# Varying an antibody Fv against antirepressor AbbA

The target is antirepressor AbbA from Bacillaceae: MAKGFIFNDKEAKEIEMLVEQELAIVCNILIGDNLTFVQKKSLLEKRELLVNLYKIISGKLDQHFNKNIR

The starting Fv, numbered sequentially along each chain: VH: QVQLQQSGPRLVRPSQTLSLTCAISGDSVSRIINVWSWIRQSPSRGLEWLGRTYYFGGWNNDYAVSVKSRITVNPDTSRNQFTLQLNSVTPEDTALYYCAYANLFNGAGVPGFDYWGQGTLVTVSS VL: QSALTQPASVSGSPGQSITISCTGTSSDIGAYDYVSWYQQHPDKAPKVLLHEVSKRPSGVSSRFSGSKSGNTASLTISGLQAEDQADYHCSSVAKGKEVVFGGGTKLTVL

In silico complex, binder last:
């Protein structure tokens, strides 16, 4: 189910930038006019996935996991 | 962890330009997920969003219709700050002015303002 | 005139729950799920309590909760405490990429 990957620092930074760019695109579409219910639902799901990916690649998830890992 | 420090004059004469600066620490003004806004507060109108600047395929601005003809919000990447210029002020522009920060990462990019400057009370009078 | 309507004041006793309403239109609260709530103590900048209707930022007490139905958003404060005495503001994205605020609600803890 879960898959692990190993990136060097430069690769991880590049992925972080790509995720930030896509998140910005999705967020700007979500504040626009004329989205259908289906389009809005799909974009909100994508945004949630992107936020989670961002937390993983940027190291912010480490703070959450450190609180829960013993 | 973003901190915002405001500066600028507190008294402006009618017809002049109101100029305020918001210095940023803890993140970059040009980071694509960061959105930088100016908001003012007065007893008669409460909180009023004025506009924002953000980097998305280049620098972008959105301005409230009520001030769009008079407002400019500019980033300054070399000093890591952003500015408000409001032209042709009248006494109705007297207010407590805040800069504010939103981050798209937290789902708060619009309209949630996670960090605010300390506020600058600007009086417009002769 | 505020784009969003809030009651001018509400009050409650310690330990009670109170709810503050924020009513907009189909062009703001009704169109988007980008409602935020802010707490403002005297002489202080606003502090975000909730964003995106019901999401609490890290460090905000779980006593603050939010919901939305149609064009009305609500902030509920449970287990009311003296330090909750403050002004409360709602905001929403509006069509045209604007941000609009409510007129504010003064909460008094008796």
């Amino acid at each position: 189910m879960a898959k692990g990957f190993i990136f060097n620092d430069k690769e991880a930074k590049e992925i972080e930038m790509l995720v930030e760019q896509e998140l910005a695109i999705v967020c700007n579409i979500l504040i626009g006019d004329n989205l259908t219910f289906v389009q809005k639902k799909s974009l909100l799901e994508k945004r949630e996935l992107l936020v989670n990916l961002y937390k993983i690649i940027s190291g912010k998830l480490d703070q959450h996991f450190n609180k829960n890992i013993r | 962890q973003v901190q915002l420090q405001q500066s600028g004059p507190r008294l402006v004469r009618p017809s002049q330009t109101l100029s305020l600066t918001c210095a940023i620490s803890g993140d970059s003004v040009s980071r694509i997920i960061n959105v930088w806004s100016w908001i003012r507060q007065s007893p008669s109108r409460g909180l009023e969003w004025l506009g924002r600047t953000y980097y998305f395929g280049g620098w972008n601005n959105d301005y409230a219709v009520s001030v769009k003809s008079r407002i400019t919000v500019n980033p300054d990447t070399s000093r890591n700050q952003f500015t408000l210029q409001l032209n042709s002020v009248t006494p109705e522009d007297t207010a407590l002015y805040y800069c504010a920060y939103a981050n798209l990462f937290n789902g708060a990019g619009v309209p949630g303002f996670d960090y605010w400057g300390q506020g600058t009370l600007v009086t417009v009078s002769s | 005139q505020s784009a969003l309507t809030q009651p001018a004041s509400v009050s409650g006793s310690p330990g009670q729950s109170i709810t503050i309403s924020c009513t907009g239109t189909s062009s703001d609260i009704g169109a988007y799920d980008y409602v935020s709530w802010y707490q403002q103590h005297p002489d202080k900048a606003p502090k975000v309590l909730l964003h995106e209707v019901s999401k609490r930022p890290s460090g905000v007490s779980s006593r603050f909760s939010g919901s939305k139905s149609g064009n009305t958003a609500s902030l509920t404060i449970s287990g009311l405490q003296a330090e909750d005495q403050a002004d409360y503001h709602c905001s929403s994205v509006a069509k045209g990429k604007e941000v609009v605020f409510g007129g504010g609600t003064k909460l008094t803890v008796l």

All structures and binding outcomes here are computed predictions, with no measured affinities behind them.

## 1. What happens with VH F56R and VL Y32V?

The mutant scores below the start. VH F56 originally rests against target A24, I25 and N28, while VL Y32 covers target I31 and hydrogen-bonds to D33 and the backbone of I31 and G32. Losing these aromatic contacts is a likely cost, but the mutant cannot be placed reliably, and neither replacement can be blamed alone.

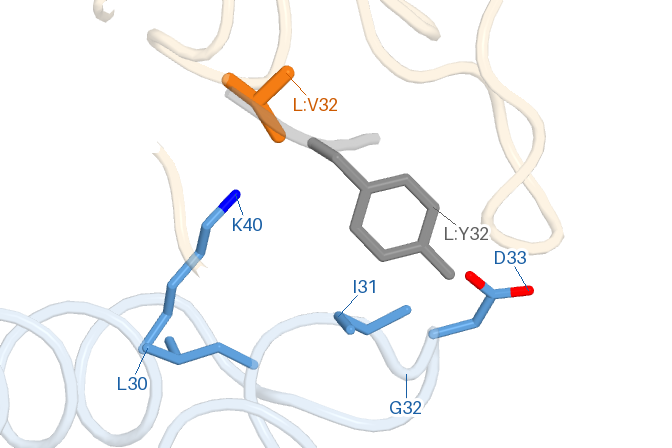
VL Y32V near target L30, I31, G32, D33 and K40, with the old side chain gray, the new one orange and target residues blue. Dashes in these pictures mark polar contacts in a single prediction; a bond that most other predictions lack is treated as absent in the text.

## 2. How do VH I33W and VH R52P fare?

Together they score below the start. VH I33 lies against target E20, and VH R52 grazes target I31. No dependable pose emerges for the mutant. Tryptophan may be too bulky, or proline may distort CDR-H2.

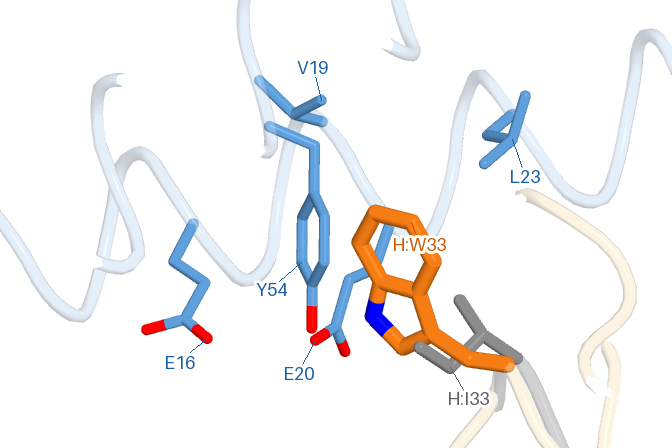
VH I33W, laid onto the earlier design's pose, near target E16, E20, L23 and Y54.

## 3. What does VH G107F do?

It scores about level with the start and is not kept. This CDR-H3 glycine only brushes target R47, and phenylalanine finds no lasting contact. A larger hydrophobic group seems to add little without a surface to cover.

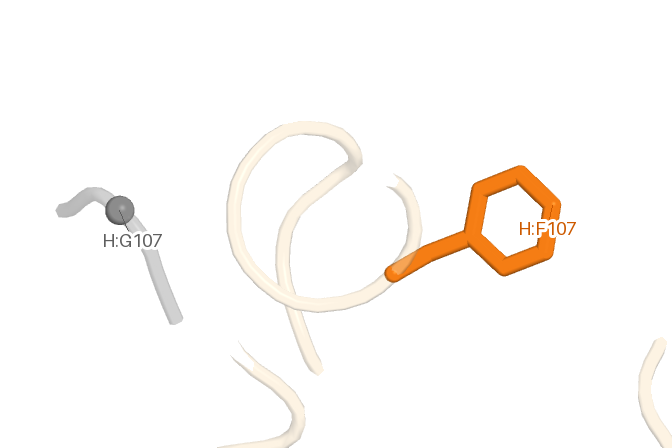
VH G107F, with the old binder laid onto the new pose and no target residue near enough to draw.

## 4. What comes of VH L104V with VL K97H?

This pair scores below the start, which remains the best design so far. VH L104 sits on target L23, A24 and C27, and VL K97 leans on target I31. The shorter valine may not reach as far across that helix, but the new pose is uncertain and histidine could also contribute.

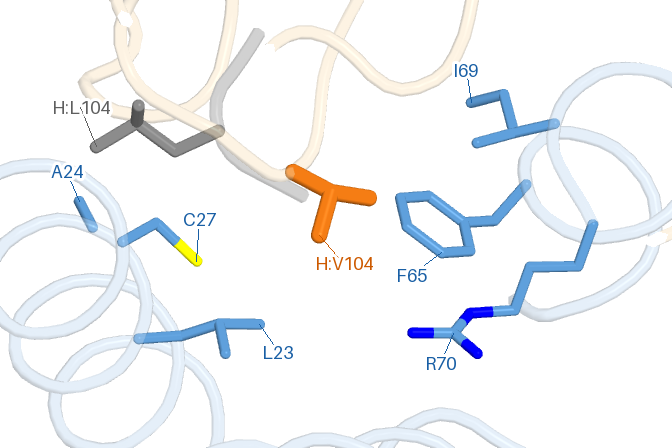
VH L104V with target residues including L23, A24 and C27.

## 5. How does VL Y34F compare?

It scores far above the start and becomes the best design so far. The CDR-L1 tyrosine contacts target L30 and I31 and hydrogen-bonds to target R47. Phenylalanine keeps the nonpolar contacts but lacks the hydroxyl, and target R47 gains a backbone hydrogen bond with VH L104. Removing the hydroxyl may suit the hydrophobic patch while freeing the arginine for another partner.

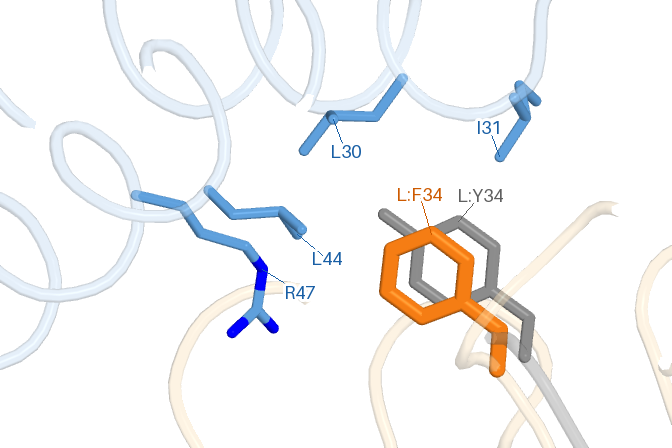
VL Y34F beside target L30, I31, L44 and R47.

## 6. What follows from VH I32N and VL F34A?

The result scores far below the best design so far. VH I32 spans target E20, Q21 and A24, while VL F34 covers target L30 and I31. A polar asparagine and a small alanine probably give up nonpolar contact at both sites, although there is no trustworthy pose to show this and their effects cannot be separated.

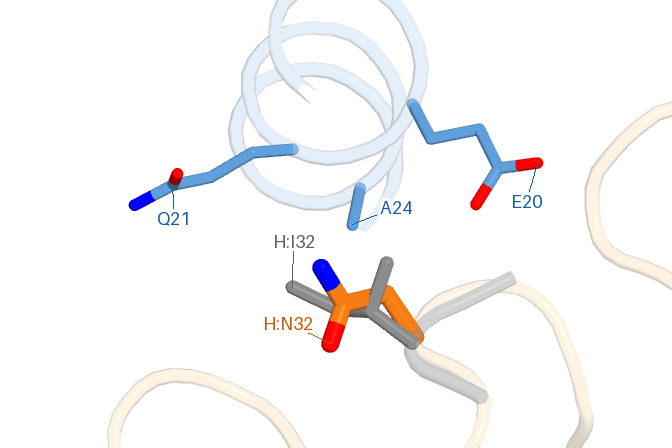
VH I32N beside target E20, Q21 and A24.

## 7. What is the effect of VL A31D?

It scores far below the best design so far. VL A31 makes a backbone hydrogen bond with target K40, so a negative charge here might look attractive. Yet the mutant has no reliable pose, and the contacts do not explain the drop. A nearby lysine does not guarantee a useful salt bridge.

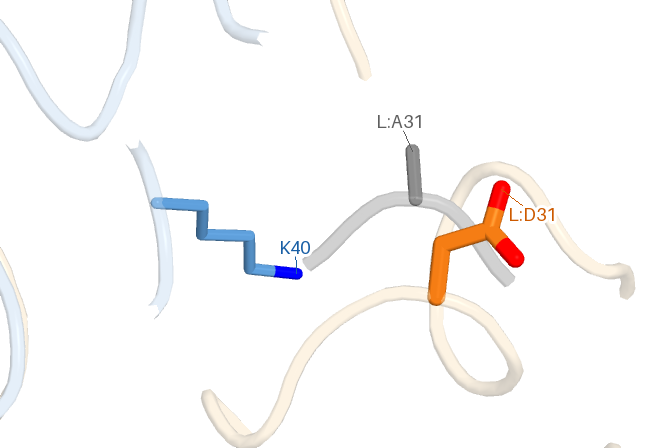
VL A31D next to target K40.

## 8. Where do VH Y54T and VL E52D lead?

The mutant scores above the best design so far, and both replacements carry forward alongside VL F34. VH Y54 lightly touches target N28, whereas threonine has no stable contact. In CDR-L2, the shorter aspartate preserves the salt bridge to target R47.

Elsewhere, VH V110 gains contact with target C27, VH F56 leaves target I25, and VH L104 loses its backbone hydrogen bond with target R47. These mixed changes do not reveal which replacement helps.

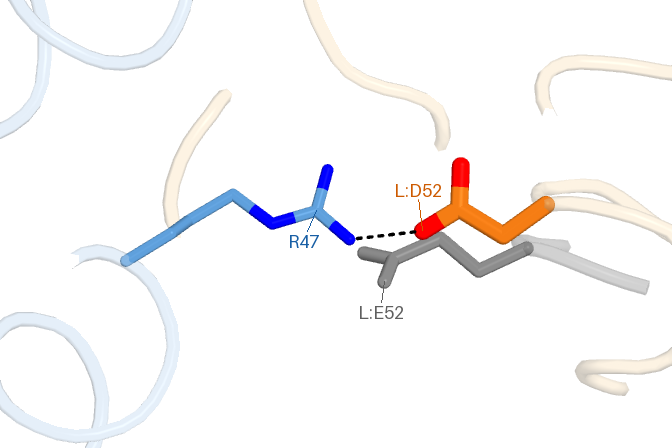
VL E52D next to target R47.

## 9. What happens with VH R31E?

This mutant scores far below the best design so far. The CDR-H1 arginine forms a salt bridge with target E20 and a hydrogen bond with target Y54. Glutamate loses both and puts a negative charge near E20, so attraction probably turns into repulsion.

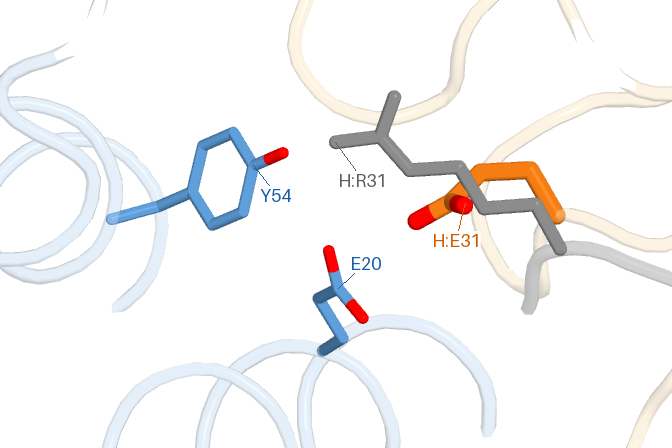
VH R31E beside target E20 and Y54.

## 10. How does VH R52G fare?

Glycine here scores far below the best design so far. VH R52 only skims target I31, and glycine makes no consistent contact. The wider changes are more telling: target D33 loses hydrogen bonds with VL Y32 and the VL G96 backbone, and VH V110 leaves target C27, though VH F56 regains target I25. The arginine may support neighbouring loops despite its marginal direct contact.

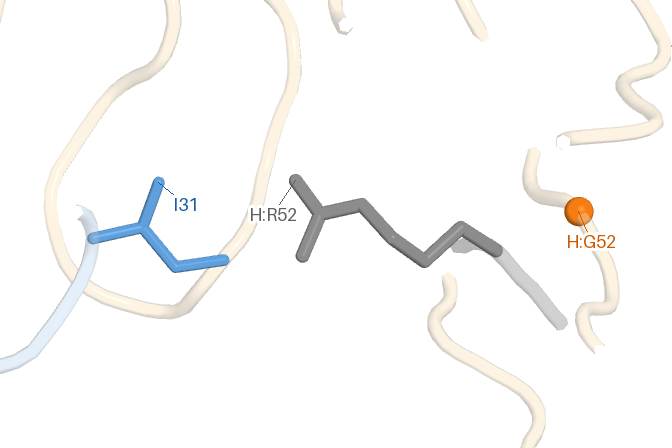
VH R52G near target I31.

## 11. What does VH F105Y change?

It scores roughly even with the best design so far, and phenylalanine stays. The old ring lies against target V51, Y54 and K55, and the new one against target Y54, K55 and K60. Exchanging contact with valine for contact with lysine appears to be a neutral trade.

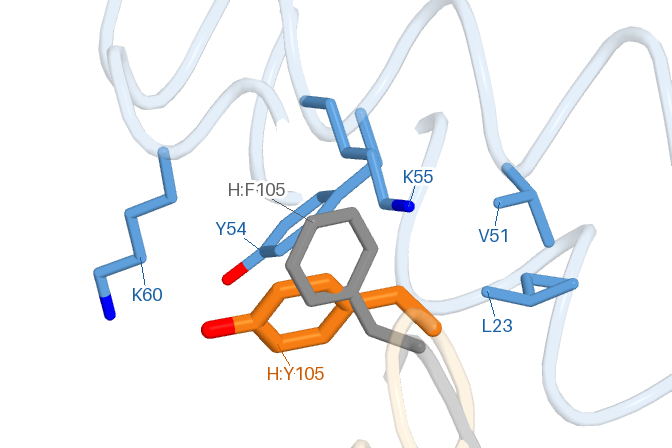
VH F105Y among target L23, V51, Y54, K55 and K60.

## 12. What comes of VH T54Y with VL V93L?

The pair scores above the best design so far, and both are kept. The restored VH Y54 again brushes target N28, while leucine in CDR-L3 contacts target I31, as valine does. VH F56 regains target I25, and VH L104 and F105 gain backbone hydrogen bonds with target R47.

In exchange, VH V110 leaves target C27, VL F34 leaves target I31, and VL K97 loses a hydrogen bond to target N28. The larger side chains may seat the Fv differently, but neither earns the credit alone.

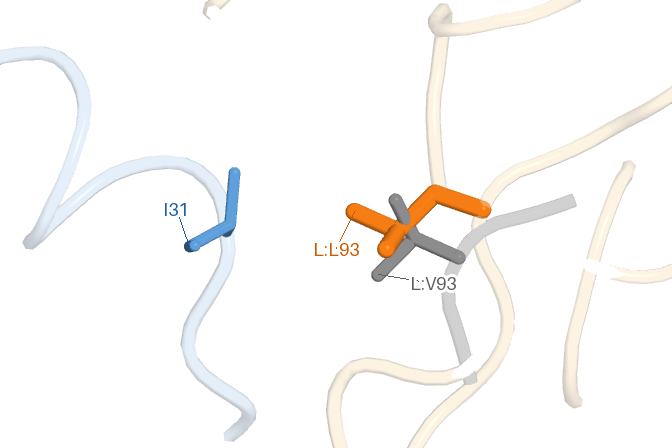
VL V93L next to target I31.

## 13. How does VH L104G compare?

It scores far below the best design so far. Leucine covers target L23, A24 and C27 and makes a backbone hydrogen bond with R47, whereas glycine merely grazes target L23 and V51. VH F105 also loses its bond with target R47, and VH A108 leaves target C27. New contacts from VH I33 to target A24 and VH F105 to target E20 apparently cannot make up for the missing hydrophobic side chain.

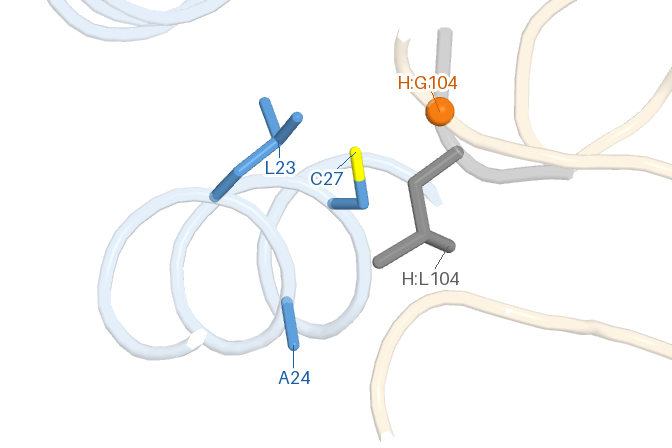
VH L104G beside target L23, A24 and C27.

## 14. What if VH R31E is paired with VH I33Y?

The combination scores far below the best design so far. In that design, VH R31 forms salt bridges with target E16 and E20 and hydrogen-bonds to target Y54, while VH I33 rests on E20. The mutant's placement is uncertain. Charge reversal is a plausible cause given mutant 9, and the tyrosine's own effect is unknown.

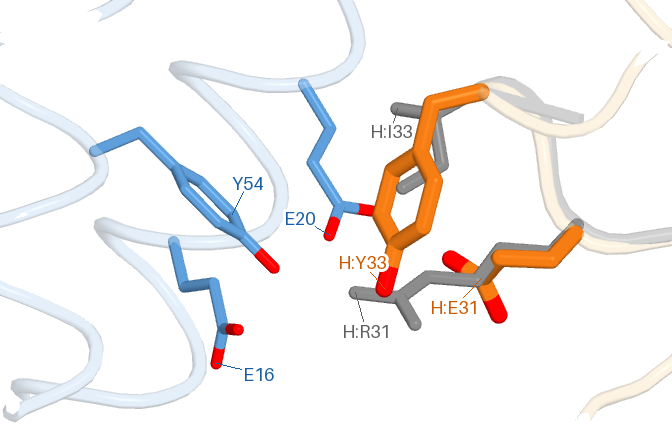
VH R31E and VH I33Y, laid onto the earlier design's pose, near target E16, E20 and Y54.

## 15. What do VH N106Q and VH A108D do?

They score far below the best design so far. Direct contacts change little: VH Q106 still skims target R47, and VH D108 still meets target C27. However, VH F105 loses its backbone hydrogen bond with target R47, and VH R31 comes near the similarly charged target K60. Pressing a carboxylate against a largely nonpolar cysteine may be costly, though glutamine could share the blame.

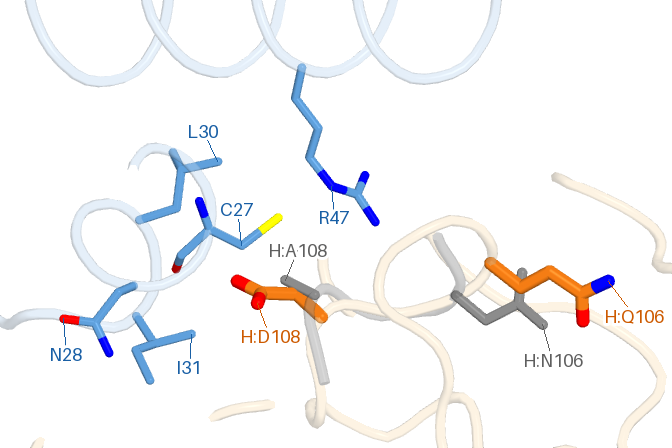
VH A108D and VH N106Q near target C27, N28, L30, I31 and R47.

## Which design comes out on top?

Mutant 12 is the overall best and scores far above the start, with moderate confidence in its predicted interface. It carries VL Y34F, E52D and V93L, while VH is back to its starting sequence.

The final design: VH: QVQLQQSGPRLVRPSQTLSLTCAISGDSVSRIINVWSWIRQSPSRGLEWLGRTYYFGGWNNDYAVSVKSRITVNPDTSRNQFTLQLNSVTPEDTALYYCAYANLFNGAGVPGFDYWGQGTLVTVSS VL: QSALTQPASVSGSPGQSITISCTGTSSDIGAYDFVSWYQQHPDKAPKVLLHDVSKRPSGVSSRFSGSKSGNTASLTISGLQAEDQADYHCSSLAKGKEVVFGGGTKLTVL

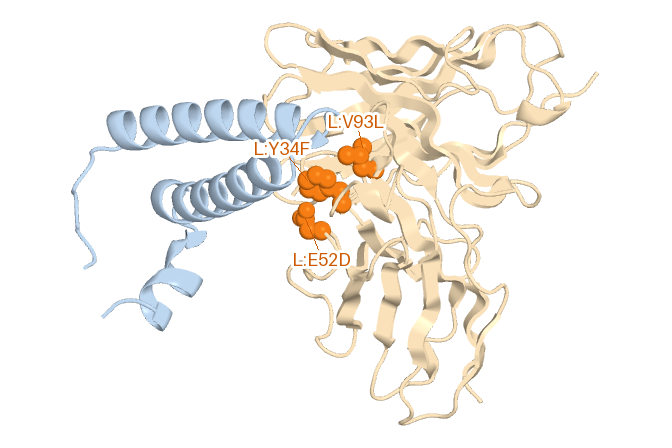
The whole final complex, with the target pale blue, the binder pale orange and side chains that differ from the start as orange spheres.

## What does AbbA want from a binder?

The predictions favor hydrophobic cover along the target helix from L23 to I31. Leucine at VH 104, phenylalanine at VH 56 and alanine at VH 108 supply it, with VH V110 and VL L93 against target I31. At VL 34, beside target L30 and L44, phenylalanine is preferred to tyrosine, while VH 105 accepts either ring.

Around this patch, they favor matched polar groups: arginine at VH 31 for target E16 and E20, an acidic side chain at VL 52 for target R47, and VL Y32 for target G32 and D33. The best model also pairs VL K55 with target E48 and gives target R47 backbone hydrogen bonds with CDR-H3.

For predicted binding, the clearest things to avoid are glutamate at VH 31, aspartate at VL 31, and glycine at VH 52 or VH 104. Polar replacements at VH 32 and VH 108 and alanine at VL 34 also look unfavorable, though that evidence comes only from paired changes.